The binder covered a largely hydrophobic surface of a bacterial universal stress protein, made up of the edge strand near the C terminus, the helices flanking it and the N-terminal residues. All the structures and binding effects described here were predicted by computation, and none was measured.

The target sequence was: MTYQHLLVPTDGSDLSGKAVDQAVALARQLGARLRILHVQSNFPVSLVGVGELVDTSAIEALMEAARTQTEQILAAARQVAEAGGVPVEVVKRLSSQPAEAIVEEARSQGCDLIVMASHGRRGLEGLLLGSETQRVLTQSPCPVLVVR

The starting design, a 79-residue minibinder, was: SRVDDLLRAIRPLLEEGNQPILEVNVNPKGGSVPIKEVLRSPEDDPKATEESGLSYEERIERFLRKAKKYLDEFEKANQ

Computed backbone of the complex, before any changes:
């Protein structure tokens, strides 16, 4: 039995795109399938407009832009995996805690390897690993391959 | 073993200049020893490269050997 189900978190950054590329290459050699996950931040929309009139068209535009961005991120990642000939599922999760969402996805879907970027969109200069990546490493139910 | 298969698949990525970090928590349920095995390029850790005297190819072999040890431990702990 080989490693069979790789989880690849992506935030649409160039570095997370490199993680997708490497996961596709690994999955081809292993005969594995991919699960590509984007964790979309929760917006506390219930706090918007307290004590004043709320412009619902501005809120709707913000929510539409976020949904559109998520769709674009996952569509691009799916295309890379399909072009590589690798079976793929793409998934969105809504969470304010990306590392915990990643760990729970790996656990609930039976992923046996996580492939992820060392940093997200906001890489901190001088740090080897971003804070979300460090959190995944301490909680992960399976080995983690960190892409730089 | 599946560990050997994984490491065989990772090797071409390392030889092509891709420099992933493999990190394994070998005791995730009772973990008091989070284990990380990291391969770093000369740009990322020039002091370790100079002090070791190892070529990049020798560092790849060392990385894969250590990764195998930790992954085998992980597999045993989760059997």
């Amino acid at each position: 039995m080989t490693y069979q189900h790789l989880l690849v978190p992506t935030d649409g950054s160039d570095l997370s795109g490199k993680a997708v590329d490497q996961a596709v290459a690994l999955a081809r050699q292993l005969g594995a399938r991919l699960r590509i996950l984007h964790v979309q931040s929760n917006f506390p929309v219930s706090l918007v407009g307290v004590g004043e009139l709320v412009d619902t068209s501005a809120i709707e535009a913000l929510m539409e832009a976020a949904r559109t961005q998520t769709e674009q991120i996952l569509a691009a990642a799916r295309q890379v995996a399909e072009a590589g000939g690798v079976p793929v599922e793409v998934v969105k999760r809504l969470s304010s805690q990306p590392a915990e969402a990643i760990v729970e996805e790996a656990r609930s879907q039976g992923c046996d390897l996580i492939v992820m970027a060392s940093h997200g969109r906001r890489g901190l200069e001088g740090l080897l690993l971003g804070s979300e990546t460090q959190r995944v490493l301490t909680q992960s139910p399976c080995p983690v391959l960190v892409v730089r | 073993s599946r560990v050997d298969d994984l490491l065989r698949a990772i090797r071409p990525l390392l030889e092509e200049g891709n420099q992933p970090i493999l990190e394994v928590n070998v005791n995730p349920k009772g973990g008091s020893v989070p284990i990380k095995e990291v391969l770093r390029s000369p740009e990322d850790d020039p002091k370790a490269t100079e002090e070791s005297g190892l070529s990049y190819e020798e560092r790849i072999e060392r990385f894969l050997r250590k990764a195998k040890k930790y992954l085998d431990e992980f597999e045993k702990a989760n059997q």

The binder's first strand paired with the target's edge strand, Ile21 and Glu23 making backbone hydrogen bonds to target Val146 and Val144. Its first helix ran from the target's N terminus across Leu30, Leu26 and Gln22, and its second helix rested on target Pro143. Every substitution below was made in the binder, on the running best.

The first variant carried Ile10Leu, in the first helix, where isoleucine only grazed target Leu26 and Leu145. It was predicted to bind about as strongly as the running best, the starting design, and was not kept. Leucine packed more fully against both residues, but the two isomers probably served this hydrophobic patch equally well.

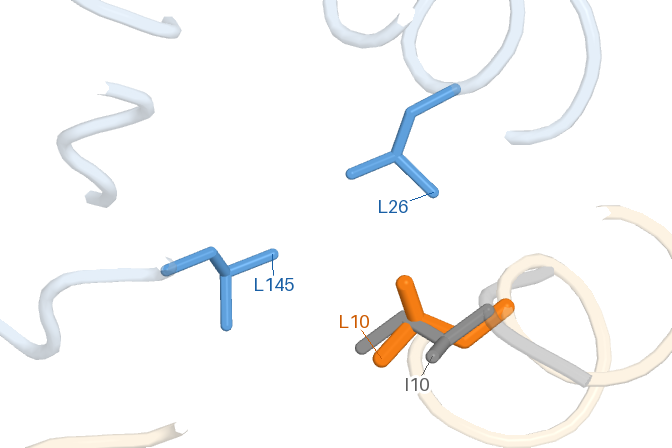
Ile10Leu beside target Leu26 and Leu145, with the old side chain gray, the new one orange and the target's residues blue. In every panel, a dashed line is a polar contact in that particular model; the text counts only contacts that most of the models share.

Pro12Ile and Lys36Ser came together. Pro12, in the first helix, brushed target Gln29, and Lys36, in the second strand, brushed target Leu137. When binding was assessed, the prediction matched the running best, which stayed in place. Ile12 packed on Gln29, Ser36 made no lasting contact, and the pose shifted. Binder Leu13 reached target Ala25, and Glu23 gained a salt bridge to target Arg148 and took over Ile21's backbone bond to Val146. Binder Pro20 and Ile21 came away from target Leu145 and Leu128, respectively, so gains and losses may have cancelled.

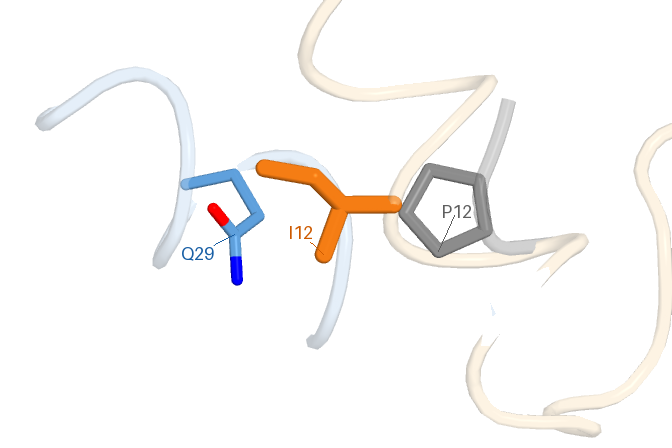
Pro12Ile with target Gln29.

Gln19Asn shortened a residue in the loop before the first strand that lightly touched target Arg148. In silico, affinity was on par with the running best, and glutamine stayed. Asparagine lay more closely against Arg148, but exchanging one amide for another seemed to matter little.

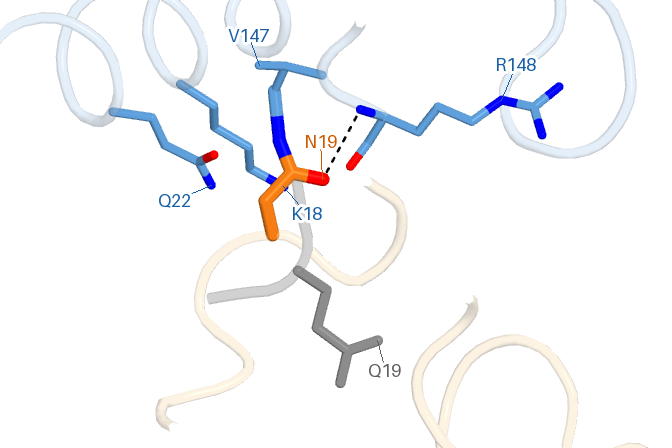
Gln19Asn near target Lys18, Gln22, Val147 and Arg148, with the old binder laid onto the new pose.

Arg2Tyr replaced an arginine at the start of the first helix that lay against target Met1, Thr2 and Tyr3 and formed a salt bridge with Asp112. The predicted consequence for complex formation was a large loss, and the variant was dropped. No reliable binding mode emerged. Tyrosine cannot supply a positive charge opposite Asp112, which suggested that the arginine anchored this end of the helix.

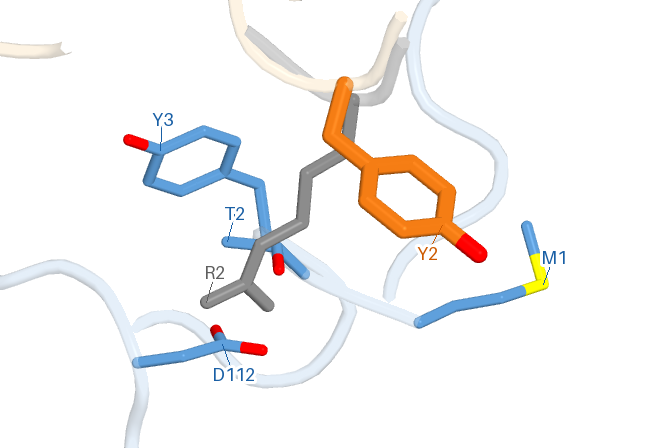
Arg2Tyr with target Met1, Thr2, Tyr3 and Asp112.

Asn25Pro fell in the first strand, where asparagine skimmed target Leu137 and Thr138. The computed verdict was better binding, and this variant became the running best. Proline packed on target Cys142 and Pro143, while binder Phe74 gave up its contact with Cys142. The nonpolar ring probably suited these residues better than an amide did, and it may also have stiffened the backbone just beyond the paired segment.

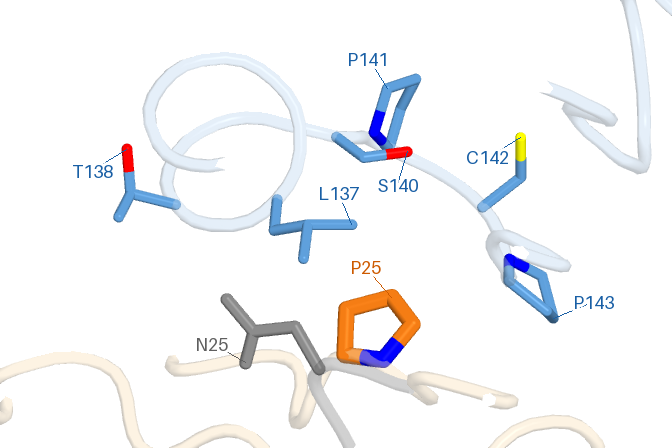
Asn25Pro among target Leu137, Thr138, Cys142 and Pro143.

With Pro25 in place, Gln19Ala trimmed a loop residue that now made a backbone hydrogen bond to target Arg148. The modelled result was parity with the running best, so it was not adopted. Alanine kept that bond, although binder Asn18 lost its hydrogen bond to target Gln22. As with asparagine, the side chain at position 19 appeared to count for little.

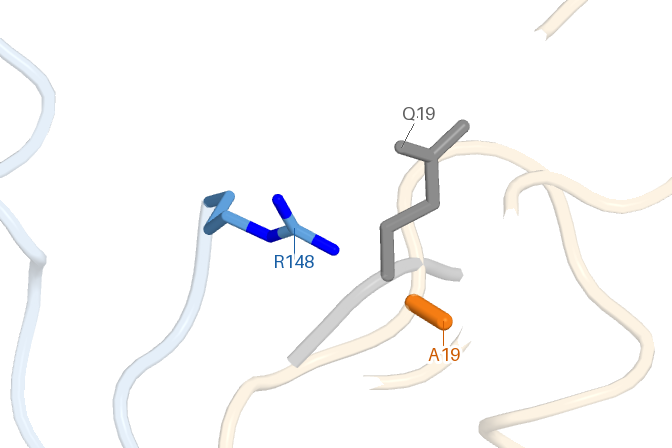
Gln19Ala with target Arg148.

Arg8Phe and Glu75Pro altered both helices. Arg8 had no persistent contact with the target, whereas Glu75 hydrogen-bonded to target Tyr3. This binder was predicted to bind far more weakly than the running best and was discarded. It could not be placed on the target with confidence. Proline would remove the hydrogen bond and could distort the second helix, but the phenylalanine might also have contributed, and neither was tested alone.

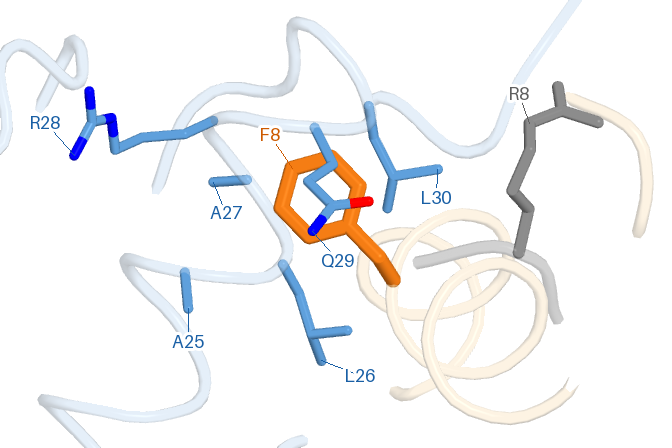
Arg8Phe near target Ala25, Leu26, Gln29 and Leu30, with the variant laid onto the earlier design's pose.

Ala9Pro was combined with Pro25Asn. Ala9, in the first helix, sat against target Gln29 and Leu30, and Pro25 against target Cys142 and Pro143. Assessed for binding, the variant was expected to be much weaker than the running best, so Ala9 and Pro25 remained. Its pose was uncertain. The starting design had docked with Asn25, so suspicion fell mainly on Pro9, which would break a helical hydrogen bond right where the helix met the target.

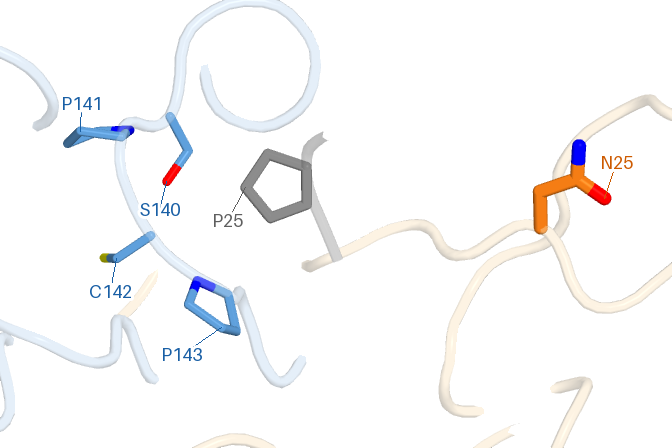
Pro25Asn by target Ser140, Pro141, Cys142 and Pro143, with the variant laid onto the earlier design's pose.

Leu13Met changed a first-helix residue that rested on target Gln22 and Leu26. Computed affinity was level with the running best, and leucine was retained. Methionine preserved both contacts and also reached target Leu145, while binder Asn18 switched its hydrogen bond from target Gln22 to Lys18. Either aliphatic chain apparently covered this patch adequately.

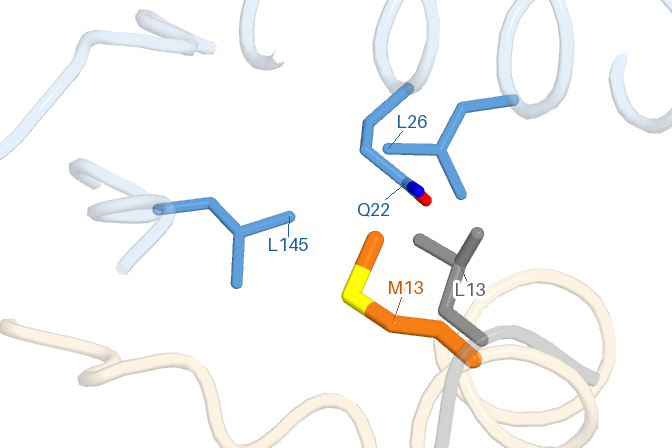
Leu13Met with target Gln22, Leu26 and Leu145.

Ala9Leu enlarged the side chain that faced target Gln29 and Leu30. The predicted effect on complex formation was a heavy loss, and the variant was set aside. No dependable pose was found. Leucine is both hydrophobic and comfortable in helices, so the likely explanation was a close fit around alanine that the larger group could not reproduce.

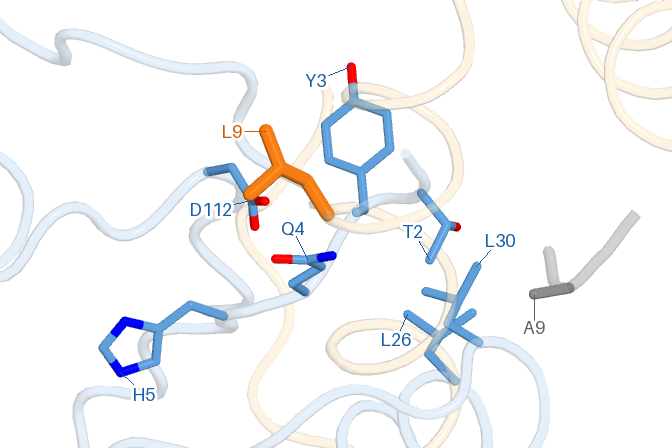
Ala9Leu near target Tyr3, Leu26, Leu30 and Asp112, with the variant laid onto the earlier design's pose.

Ile10Tyr and Pro20Leu converged on target Leu145. Ile10 lightly touched it and target Leu26, while Pro20 packed on it from the loop. The prediction came out far worse than the running best, and the pair was rejected. The model gave no convincing complex. A bulky, polar-tipped tyrosine might not fit where isoleucine and leucine had, or the loop might have needed its proline; this variant alone could not distinguish the two.

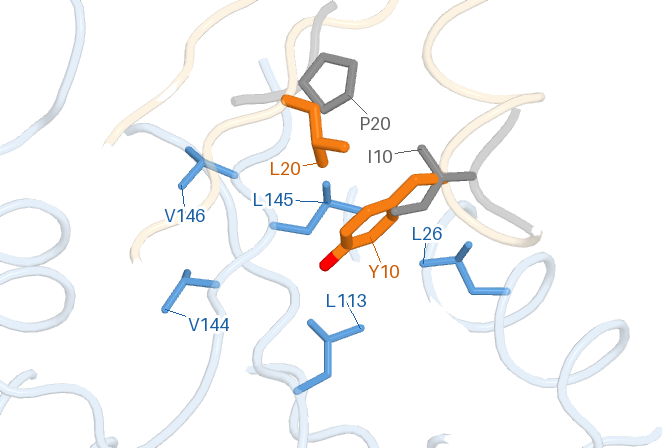
Ile10Tyr and Pro20Leu near target Leu26, Leu113, Val144, Leu145 and Val146, with the variant laid onto the earlier design's pose.

Ala9Ser added a hydroxyl to the methyl group lying against target Gln29 and Leu30. The modelled result was a large loss relative to the running best, so alanine stayed. Again there was no trustworthy pose. Serine is small, so bulk alone could not explain this position. Taken with proline and leucine, it suggested a need for a residue that was at once small, nonpolar and favorable to the helix.

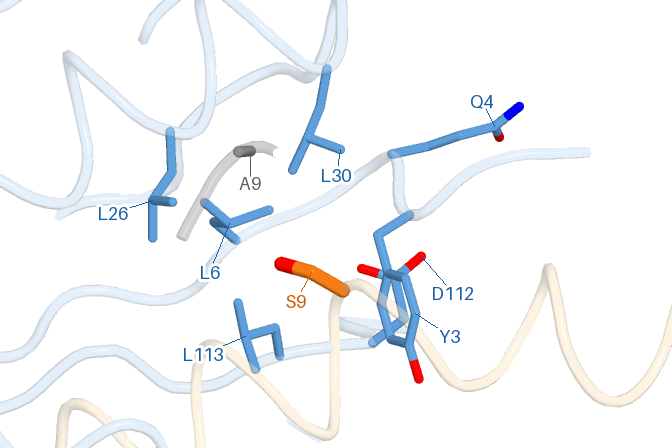
Ala9Ser near target Tyr3, Leu26, Leu30 and Leu113, with the variant laid onto the earlier design's pose.

Ser41Thr added a methyl group to a loop residue that made no sustained contact with the target. This binder was predicted to bind as well as the running best and was not carried forward. Threonine also stayed clear of the target, which probably explained the indifference.

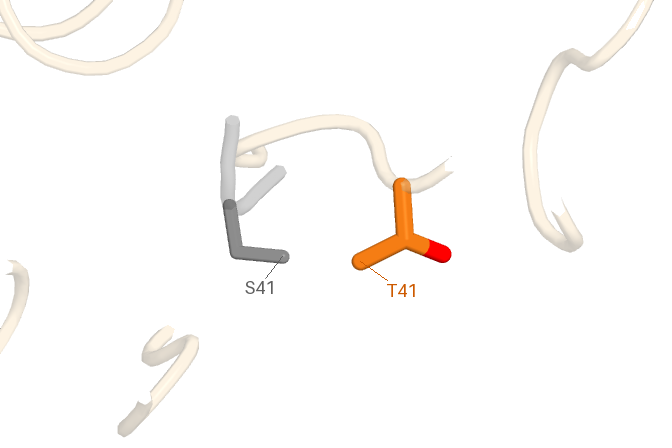
Ser41Thr, with the old binder laid onto the new pose and no target residue close enough to be drawn.

Glu23Ala and Arg40Ile each removed a charge. Glu23, in the first strand, packed on target Leu137 and paired through its backbone with target Val144, while Arg40 lay in a loop without regular target contact. On assessment, the variant was predicted to bind more strongly than the running best and replaced it. Ala23 kept both interactions and Ile40 remained off the interface, so the contacts did not explain the gain. Removing a carboxylate from beside a leucine may have helped, but neither substitution could be credited separately.

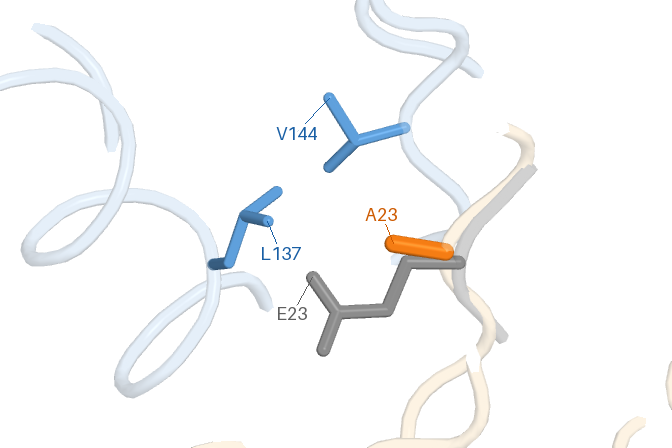
Glu23Ala with target Leu137 and Val144.

Pro20Leu was then made alone on this new background, replacing the loop proline that lay on target Leu145. In silico, affinity was comparable to the running best, and proline was kept. Leucine covered target Leu145 and Val147, binder Ile10 settled onto Leu145, and binder Gln19's bond to target Arg148 became a backbone-to-backbone one. This tolerance pointed to Tyr10 as the likelier problem in the earlier pair, although the backgrounds differed.

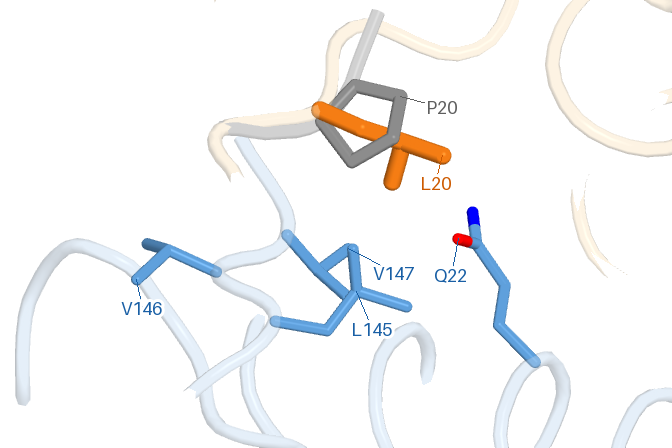
Pro20Leu with target Gln22, Leu145, Val146 and Val147.

Glu37Asp shortened an acidic residue in the second strand that just reached target Leu129 and Leu137. Complex formation was predicted to be essentially unchanged, and the running best stood. Aspartate lost even that marginal contact, which had presumably contributed little.

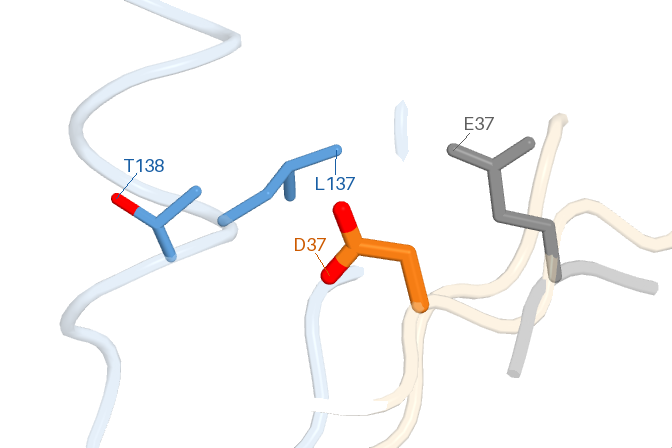
Glu37Asp near target Leu137 and Thr138, with the old binder laid onto the new pose.

The best design overall carried Asn25Pro, Glu23Ala and Arg40Ile. It was predicted to bind far better than the starting design, with a confidently modelled interface.

Its sequence was: SRVDDLLRAIRPLLEEGNQPILAVPVNPKGGSVPIKEVLISPEDDPKATEESGLSYEERIERFLRKAKKYLDEFEKANQ

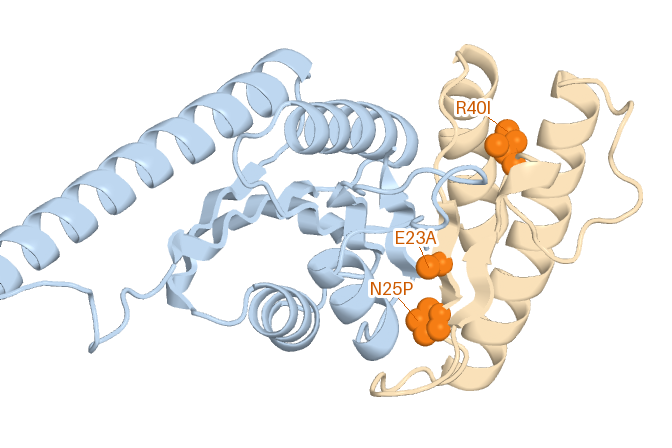
The final complex, with the target pale blue, the binder pale orange and the side chains that differ from the start shown as orange spheres.

The predictions favored a binder that extended the target's sheet, with the backbones of positions 21 and 23 paired to target Val146 and Val144. Nonpolar side chains surrounded that pairing: binder Pro20 and Leu22 on target Leu145, Ile21 on Leu128, Ala23 and Ile35 on Leu137, and Leu71 and Phe74 on Pro143. Proline at position 25, against target Cys142 and Pro143, was the only predicted gain traced to a single substitution; Ala23 and Ile40 were favored as a pair.

Along the first helix, the predictions called for arginine at position 2 opposite target Asp112, alanine at 9 against target Gln29 and Leu30, and aliphatic residues at 10 and 13 near target Leu26. Binder Asp44 and Glu75 retained polar links to target Arg148 and Tyr3, though neither was tested alone. The things to avoid were losing the charge at position 2, adding bulk or polarity at 9 and, less certainly, putting tyrosine at 10 or proline at helical positions 9 and 75. The changes tried at 19, 37 and 41, like the extra packing at 10, 13 and 20, brought no predicted benefit.